# Designing a minibinder for ATP synthase subunit delta

The surface this binder covers belongs to ATP synthase subunit delta from Pseudomonadota. It is a mostly helical patch of aromatic and aliphatic side chains, with charged groups and a few loop residues alongside.

Target sequence: MKKISKAKIAATYANALYQAAVEKNNLERVFSDVRDLLPLVEANPEFAAYMANPLWSDKDKADVLQQVAARAKMDGETLRCLEIVLENRRFAELIQILKAFEHVYYQKKNIVEVEVDSVKPLSAAQDKKLRANLEKSLGRSVVVAYAIKPEILGGLRVRFGSDMIDDTLIHKLNRLEIMMKGE

Starting binder, 65 residues: MSKIEELKEKMAKLMEKIRDVQERLAKGKDDDDEDRRELRRLRREYARYFIQLFFELYDERRKKN

Modelled complex:
Amino acid sequence: MKKISKAKIAATYANALYQAAVEKNNLERVFSDVRDLLPLVEANPEFAAYMANPLWSDKDKADVLQQVAARAKMDGETLRCLEIVLENRRFAELIQILKAFEHVYYQKKNIVEVEVDSVKPLSAAQDKKLRANLEKSLGRSVVVAYAIKPEILGGLRVRFGSDMIDDTLIHKLNRLEIMMKGE
Amino acid sequence: MSKIEELKEKMAKLMEKIRDVQERLAKGKDDDDEDRRELRRLRREYARYFIQLFFELYDERRKKN
Repeated sequence: MKKISKAKIAATYANALYQAAVEKNNLERVFSDVRDLLPLVEANPEFAAYMANPLWSDKDKADVLQQVAARAKMDGETLRCLEIVLENRRFAELIQILKAFEHVYYQKKNIVEVEVDSVKPLSAAQDKKLRANLEKSLGRSVVVAYAIKPEILGGLRVRFGSDMIDDTLIHKLNRLEIMMKGE
Repeated sequence: MSKIEELKEKMAKLMEKIRDVQERLAKGKDDDDEDRRELRRLRREYARYFIQLFFELYDERRKKN
């Protein structure tokens, strides 16, 4: 019997949400909801912990999700996805599910996800120059996530996104450690 | 102390109280109705702080956008 990986489970939820959002013609609103929610959940483990805690009933948790969704003006498909994650006891994997949705969105939009590590924050001019250079080199639009990594030897380290998004273009370069000039 | 830190501290204290009530209920004492009402109250209060925590964090993120 094959074990289903957490990555495959997350991709299943992400693709289902993507398809539902497209069918309801509200993809951009669902994407906005995911972009708002992911950093909150990543930075605050209390959210997943509450939803996984058997001290509260599924009804209690569903009521909380509805209140949170109403205040955040979440799209109905976003809320439904969270309810399904709750019903299936998958809230511990919520971060992976949300990240997988972002990757599906970027893949379908032909946008390359790029992670940039640097010793110090880049200036606005450096950021603009880096994005322009990356887009010129890749021939595609990019989205850049910056991280400060004091342990690198200076310069920049550029990594390309998740294996789940683009197997043919940058999968073989899951992580590309490049010292980029002036960046 | 920030509002976010205050909410998390209140939630931790509520969880301690909830555990105490659960221990009393597990022993099966003659005040079970009172303890069950207290447990419901504490769980509701915890959920209220949880929702407040979400909104504080959500508002903080929206300001950074």

Every structure and outcome here is a model's prediction, plausible but untested by experiment.

At the start, the binder's second helix lays Y46, F50, F54 and Y58 along target W56, Y50, F47 and L40, while its first helix reaches target N44, E46, L55 and W56. Each mutant is compared with the template, the best design so far, and its mutations are carried forward only if it ranks higher. All mutations are in the binder.

## The middle of the second helix

Q: What does F50L do?

A: It ranks level with the template. Leucine keeps the phenylalanine's contacts with target F47 and Y50 and trades V64 for E46, so an aromatic ring seems optional here.

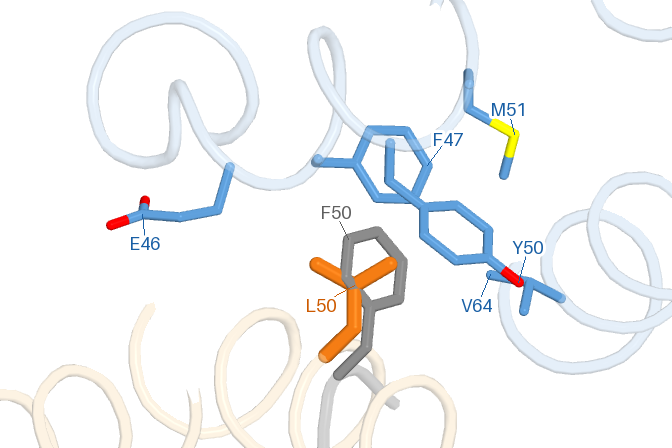
F50L beside target E46, F47, Y50, M51 and V64, with the old side chain gray, the new one orange and target residues blue. Only one of the repeated predictions is pictured each time, with dashes for its possible hydrogen bonds; the text follows the consensus of the predictions, so the two can differ.

Q: How does I51T fare next door?

A: It is predicted to strengthen binding and joins the template. Isoleucine lay against target V64 and Q67, whereas threonine keeps only Q67. Binder A47 now meets target D60, and binder F55 reaches Q67. A smaller, partly polar side chain may suit the glutamine and let its neighbours settle closer.

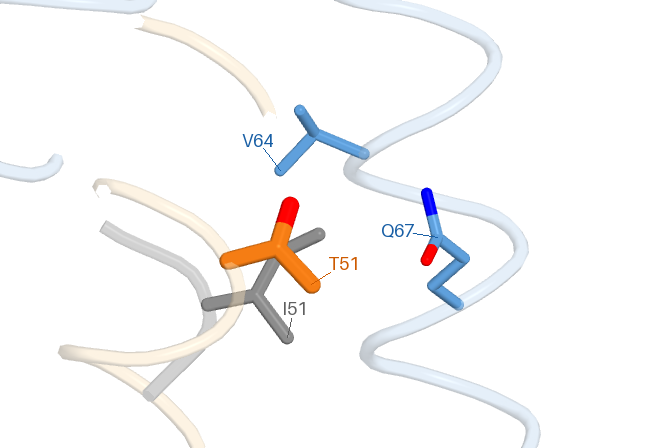
I51T with target V64 and Q67.

## Along the target's aromatic patch

Q: What comes of K8R/F54L?

A: The ranking holds steady. Arginine preserves the lysine's salt bridge to target E46 and adds a hydrogen bond to N44. Leucine stays on target F47 and V68 but lacks the ring's reach to L40.

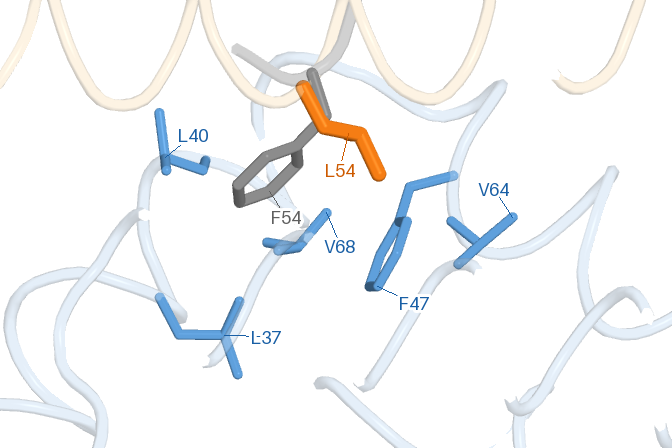
F54L among target L37, L40, F47, V64 and V68.

Q: And a pair of tyrosines, K8Y/L57Y?

A: This mutant matches the template in silico. Binder position 8 exchanges its salt bridge with target E46 for a hydrogen bond, and position 57 still rests on target N44. A positive charge at 8 appears dispensable in this pairing.

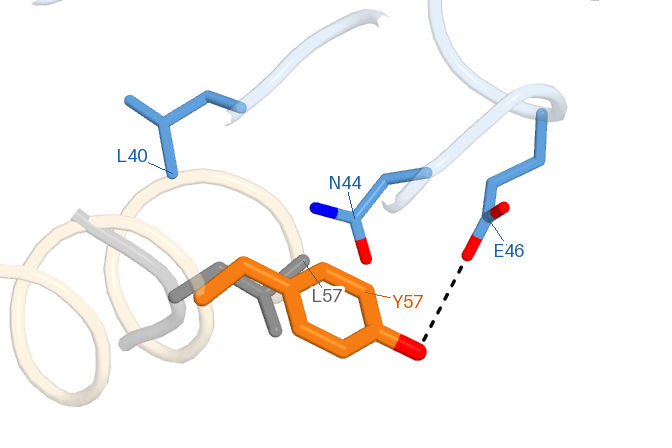
L57Y near target L40, N44 and E46.

Q: What happens with Y46W/L57M?

A: It ranks far lower. Binder Y46 had nestled against target Y50 and W56, and binder L57 against target N44, but the mutant cannot be placed reliably on the target. Tryptophan may be too bulky for that aromatic niche, though neither mutation is tested alone.

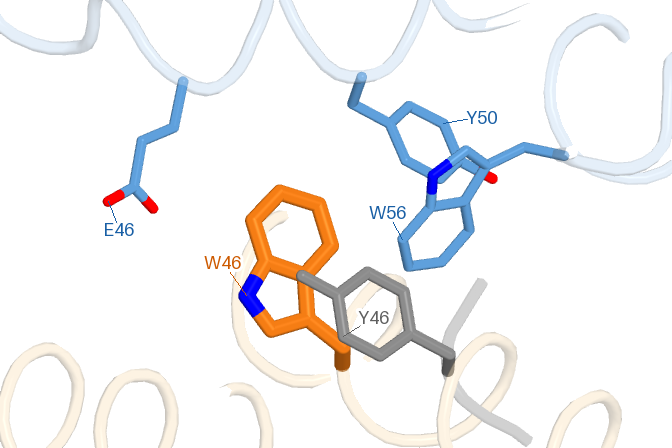
Y46W with target E46, Y50 and W56.

## The edges of the interface

Q: Where does Q22L/R61Y land?

A: It outperforms the template in silico, and both mutations are carried forward. Binder position 22 only grazes target L55 before and after, while tyrosine at 61 lies on target P39 as arginine did. Less polar side chains could suit these nonpolar partners, but the contacts neither explain the gain nor show which mutation supplies it.

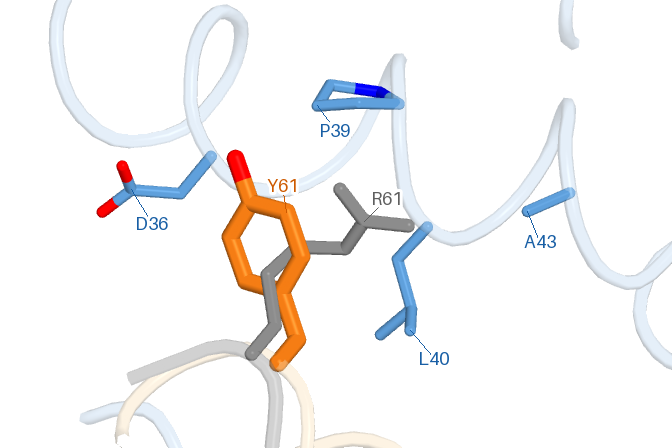
R61Y beside target D36, P39, L40 and A43.

## Around target D60 and E46

Q: What is the effect of A47K?

A: It is predicted to weaken binding. Alanine simply touched target D60; lysine forms salt bridges with D60 and D63 and reaches V64. Meanwhile binder R43 loses its packing against target L55. Fitting a long, charged side chain here may cost more than the salt bridges return.

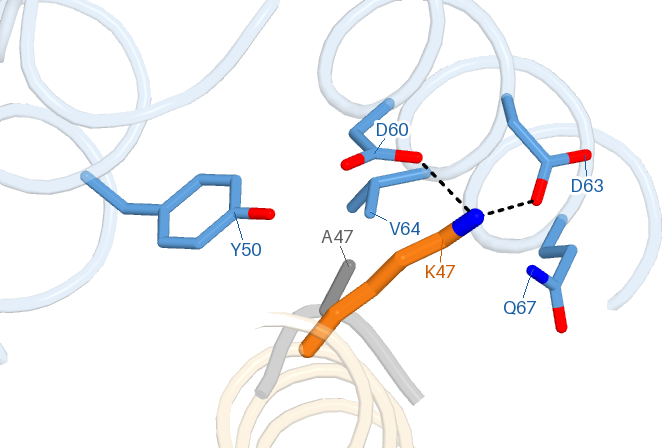
A47K among target Y50, D60, D63, V64 and Q67.

Q: What about K8R alone?

A: Predicted binding is essentially unchanged. In this template the lysine only brushes target E46, and arginine makes a salt bridge with it. Charge pairs at an interface's edge compete with water, which may be why this one adds so little.

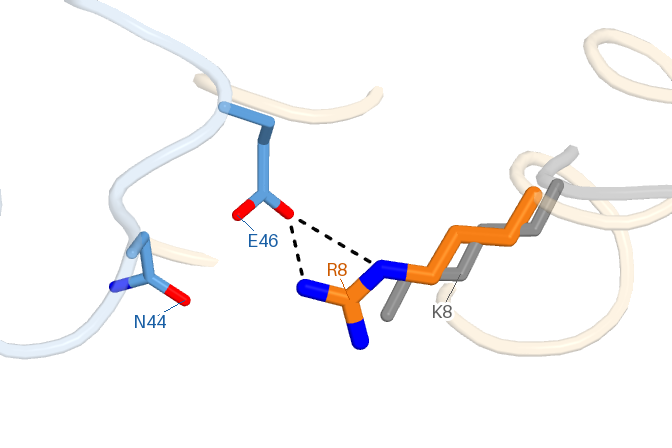
K8R with target N44 and E46.

Q: How does K8R/R43K compare?

A: It underperforms in silico. Binder R8 engages target E46 and the backbone of A43. Binder K43, like the arginine it replaces, lies against target L55 and W56 and hydrogen-bonds to the L55 backbone, and it adds a backbone hydrogen bond with W56. However, binder A47 leaves target D60, and binder L57 leaves target F47. Since K8R alone is neutral, R43K is the likely cause, perhaps by shifting how the helix sits.

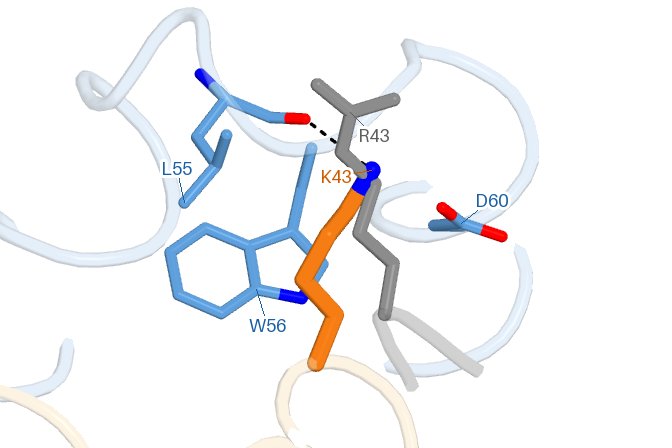
R43K beside target L55, W56 and D60.

Q: What does A47K/F50T give?

A: It ranks about even with the template. Lysine again pairs with target D60 and D63 and now also touches Y50. Threonine holds target Y50 but gives up F47 and V64. Because A47K alone ranks lower, F50T seems to offset it, possibly by making room for the lysine.

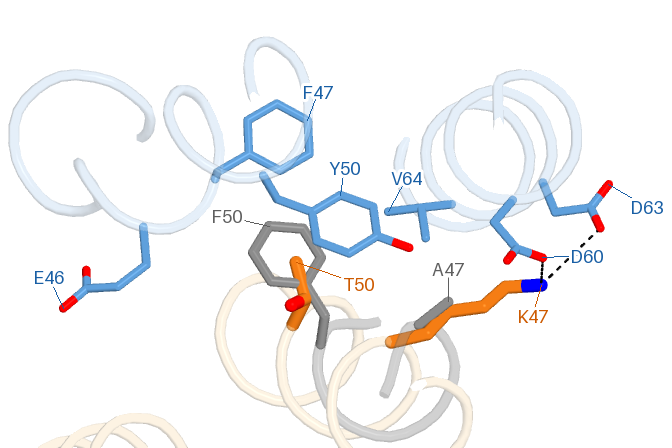
A47K/F50T with target E46, F47, Y50, D60, D63 and V64.

Q: And M15F/A47L?

A: Binding is predicted to weaken sharply, and no dependable model of the complex emerges. Binder M15 had rested on target L55 and W56, and binder A47 on target D60. Leucine might crowd the aspartate, or a rigid phenylalanine might fit the loop less well than flexible methionine; the two cannot be separated.

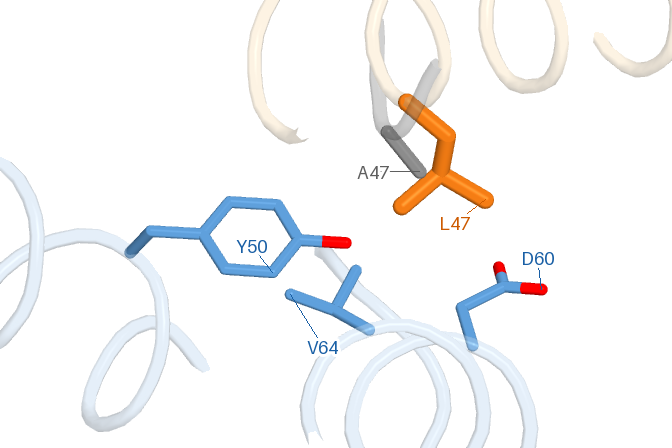
A47L near target Y50, D60 and V64.

## The early turns of the second helix

Q: How does the design respond to D32S?

A: Its rank stays about the same. Neither aspartate nor serine makes lasting contact with the target, as expected for a position outside the interface.

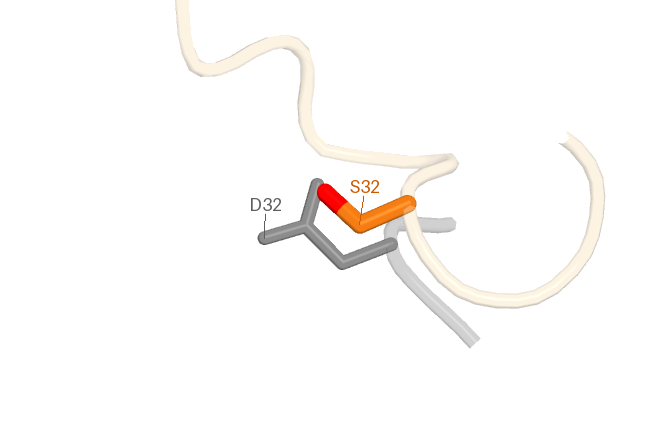
D32S, with no target residue near enough to draw.

## Facing the target helix from D60 to A72

Q: What does the added hydroxyl of F55Y do?

A: The mutant performs like the template in silico. Phenylalanine lay against target Q67 and R71, and tyrosine retains only R71. The hydroxyl shows no hydrogen bond to the target.

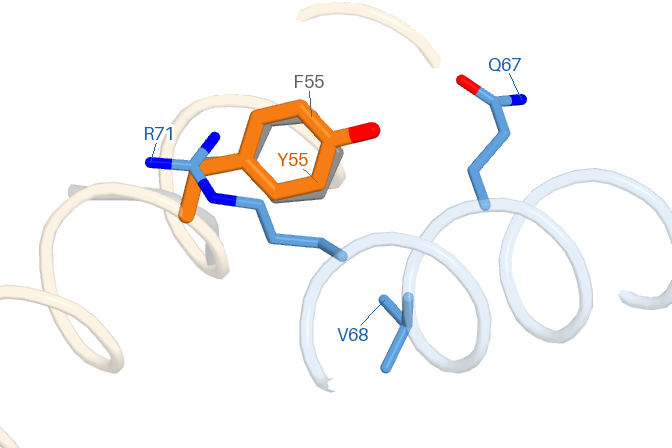
F55Y with target Q67, V68 and R71.

Q: Where does R44H rank?

A: It ranks alongside the template. Arginine hardly met target D60, whereas histidine hydrogen-bonds to it. The new bond may only balance the loss of positive charge near an acidic residue.

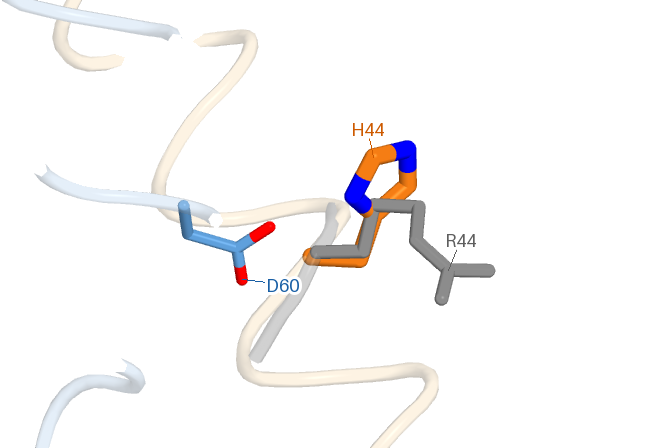
R44H beside target D60.

Q: What follows from T51S?

A: It underperforms by a wide margin in silico. Threonine packed against target Q67; serine hydrogen-bonds to it and touches V64. Binder Y58 and R62 gain contacts with target D36 and A72, respectively, but binder F55 loses target Q67, binder L57 loses target N44, and binder D59 loses its salt bridge to target R71. Such scattered changes suggest that threonine's methyl group helps seat the whole helix.

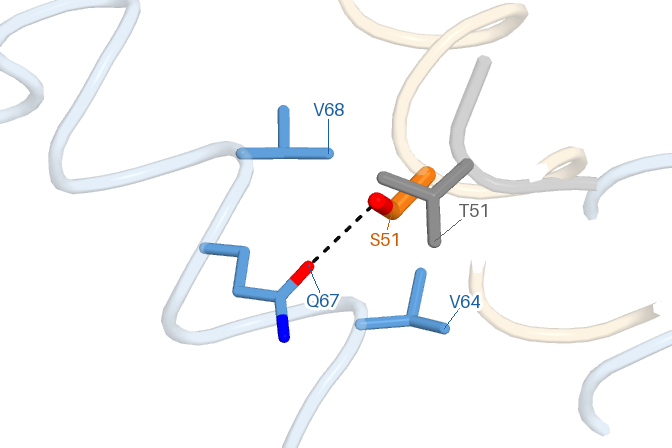
T51S with target V64, Q67 and V68.

Q: How does F55L fare?

A: It ranks lower. Leucine keeps target R71 but trades Q67 for V68. Since tyrosine also loses Q67 and is tolerated, the missing ring is the likelier cause: a flat aromatic face can lie well against arginine.

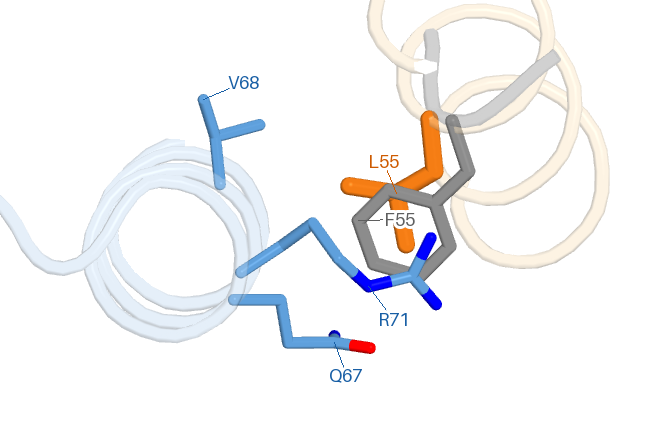
F55L beside target Q67, V68 and R71.

Q: What about F54I/F55Y?

A: The pair is predicted to weaken binding greatly. Isoleucine keeps target F47 and V68 but loses L40, tyrosine retains target Q67 and R71, and binder L57 slips off target F47. F55Y alone is neutral, which points to F54I or the combination, although these modest contact changes do not explain so large a drop.

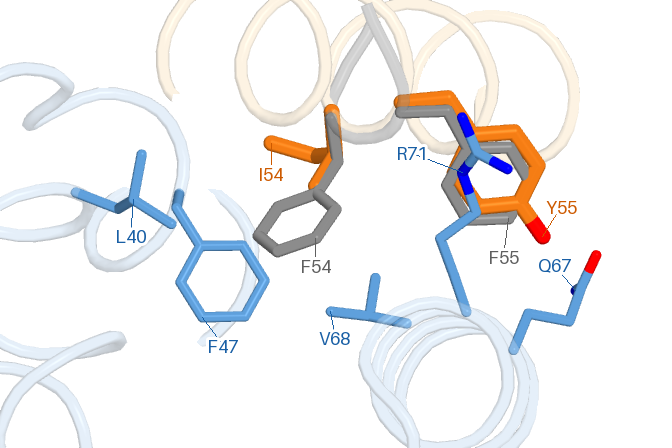
F54I/F55Y among target L40, F47, Q67, V68 and R71.

Q: And what does F54V do?

A: It leaves predicted binding much as it was. Valine also keeps target F47 and V68 without L40, and binder L57 again leaves target F47, so those losses alone cannot account for the previous result. New contacts of binder I18 with target L55 and binder F55 with target V68 may compensate.

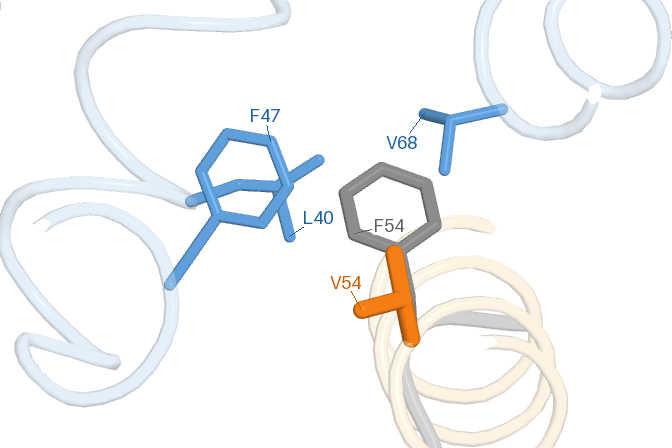
F54V with target L40, F47 and V68.

## The whole interface

The best design carries Q22L/I51T/R61Y. It ranks far higher than the start, and its interface is modelled with confidence.

Final sequence: MSKIEELKEKMAKLMEKIRDVLERLAKGKDDDDEDRRELRRLRREYARYFTQLFFELYDEYRKKN

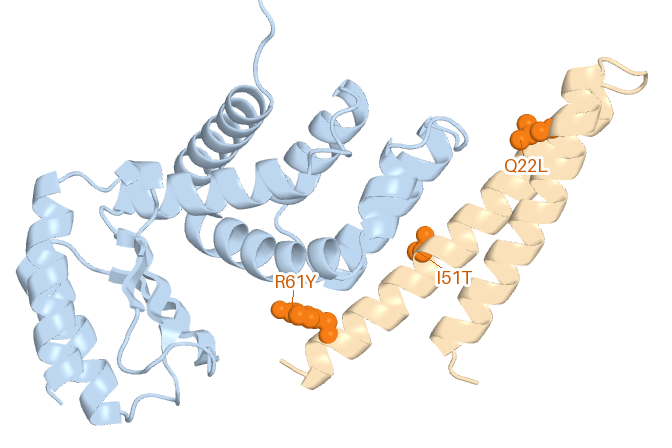
The final complex, with the target pale blue, the binder pale orange and the side chains that differ from the start as orange spheres.

The predictions favor a largely hydrophobic helical face spanning the target's patch. At one end, binder M15, I18, R43 and Y46 gather around target W56. In the middle, binder F50, F54 and L57 cover target F47. At the other end, binder Y58 rests on target L40 and A72, binder Y61 on target P39, and binder D59 pairs with target R71.

On the binder, they favor threonine at 51 over both larger isoleucine and smaller serine, an aromatic ring at 55, arginine over lysine at 43, and leucine at 22 together with tyrosine at 61. Alanine is the safer choice at 47 while F50 is present. Position 50 tolerates leucine and 54 tolerates valine, while the changes tried at 8, 32 and 44 appear to matter little.

They disfavor the bulkier pairs Y46W/L57M and M15F/A47L, as well as F54I/F55Y. Extra salt bridges and hydrogen bonds bring no predicted gain by themselves, so on this surface the size and shape of a side chain look like the better guide.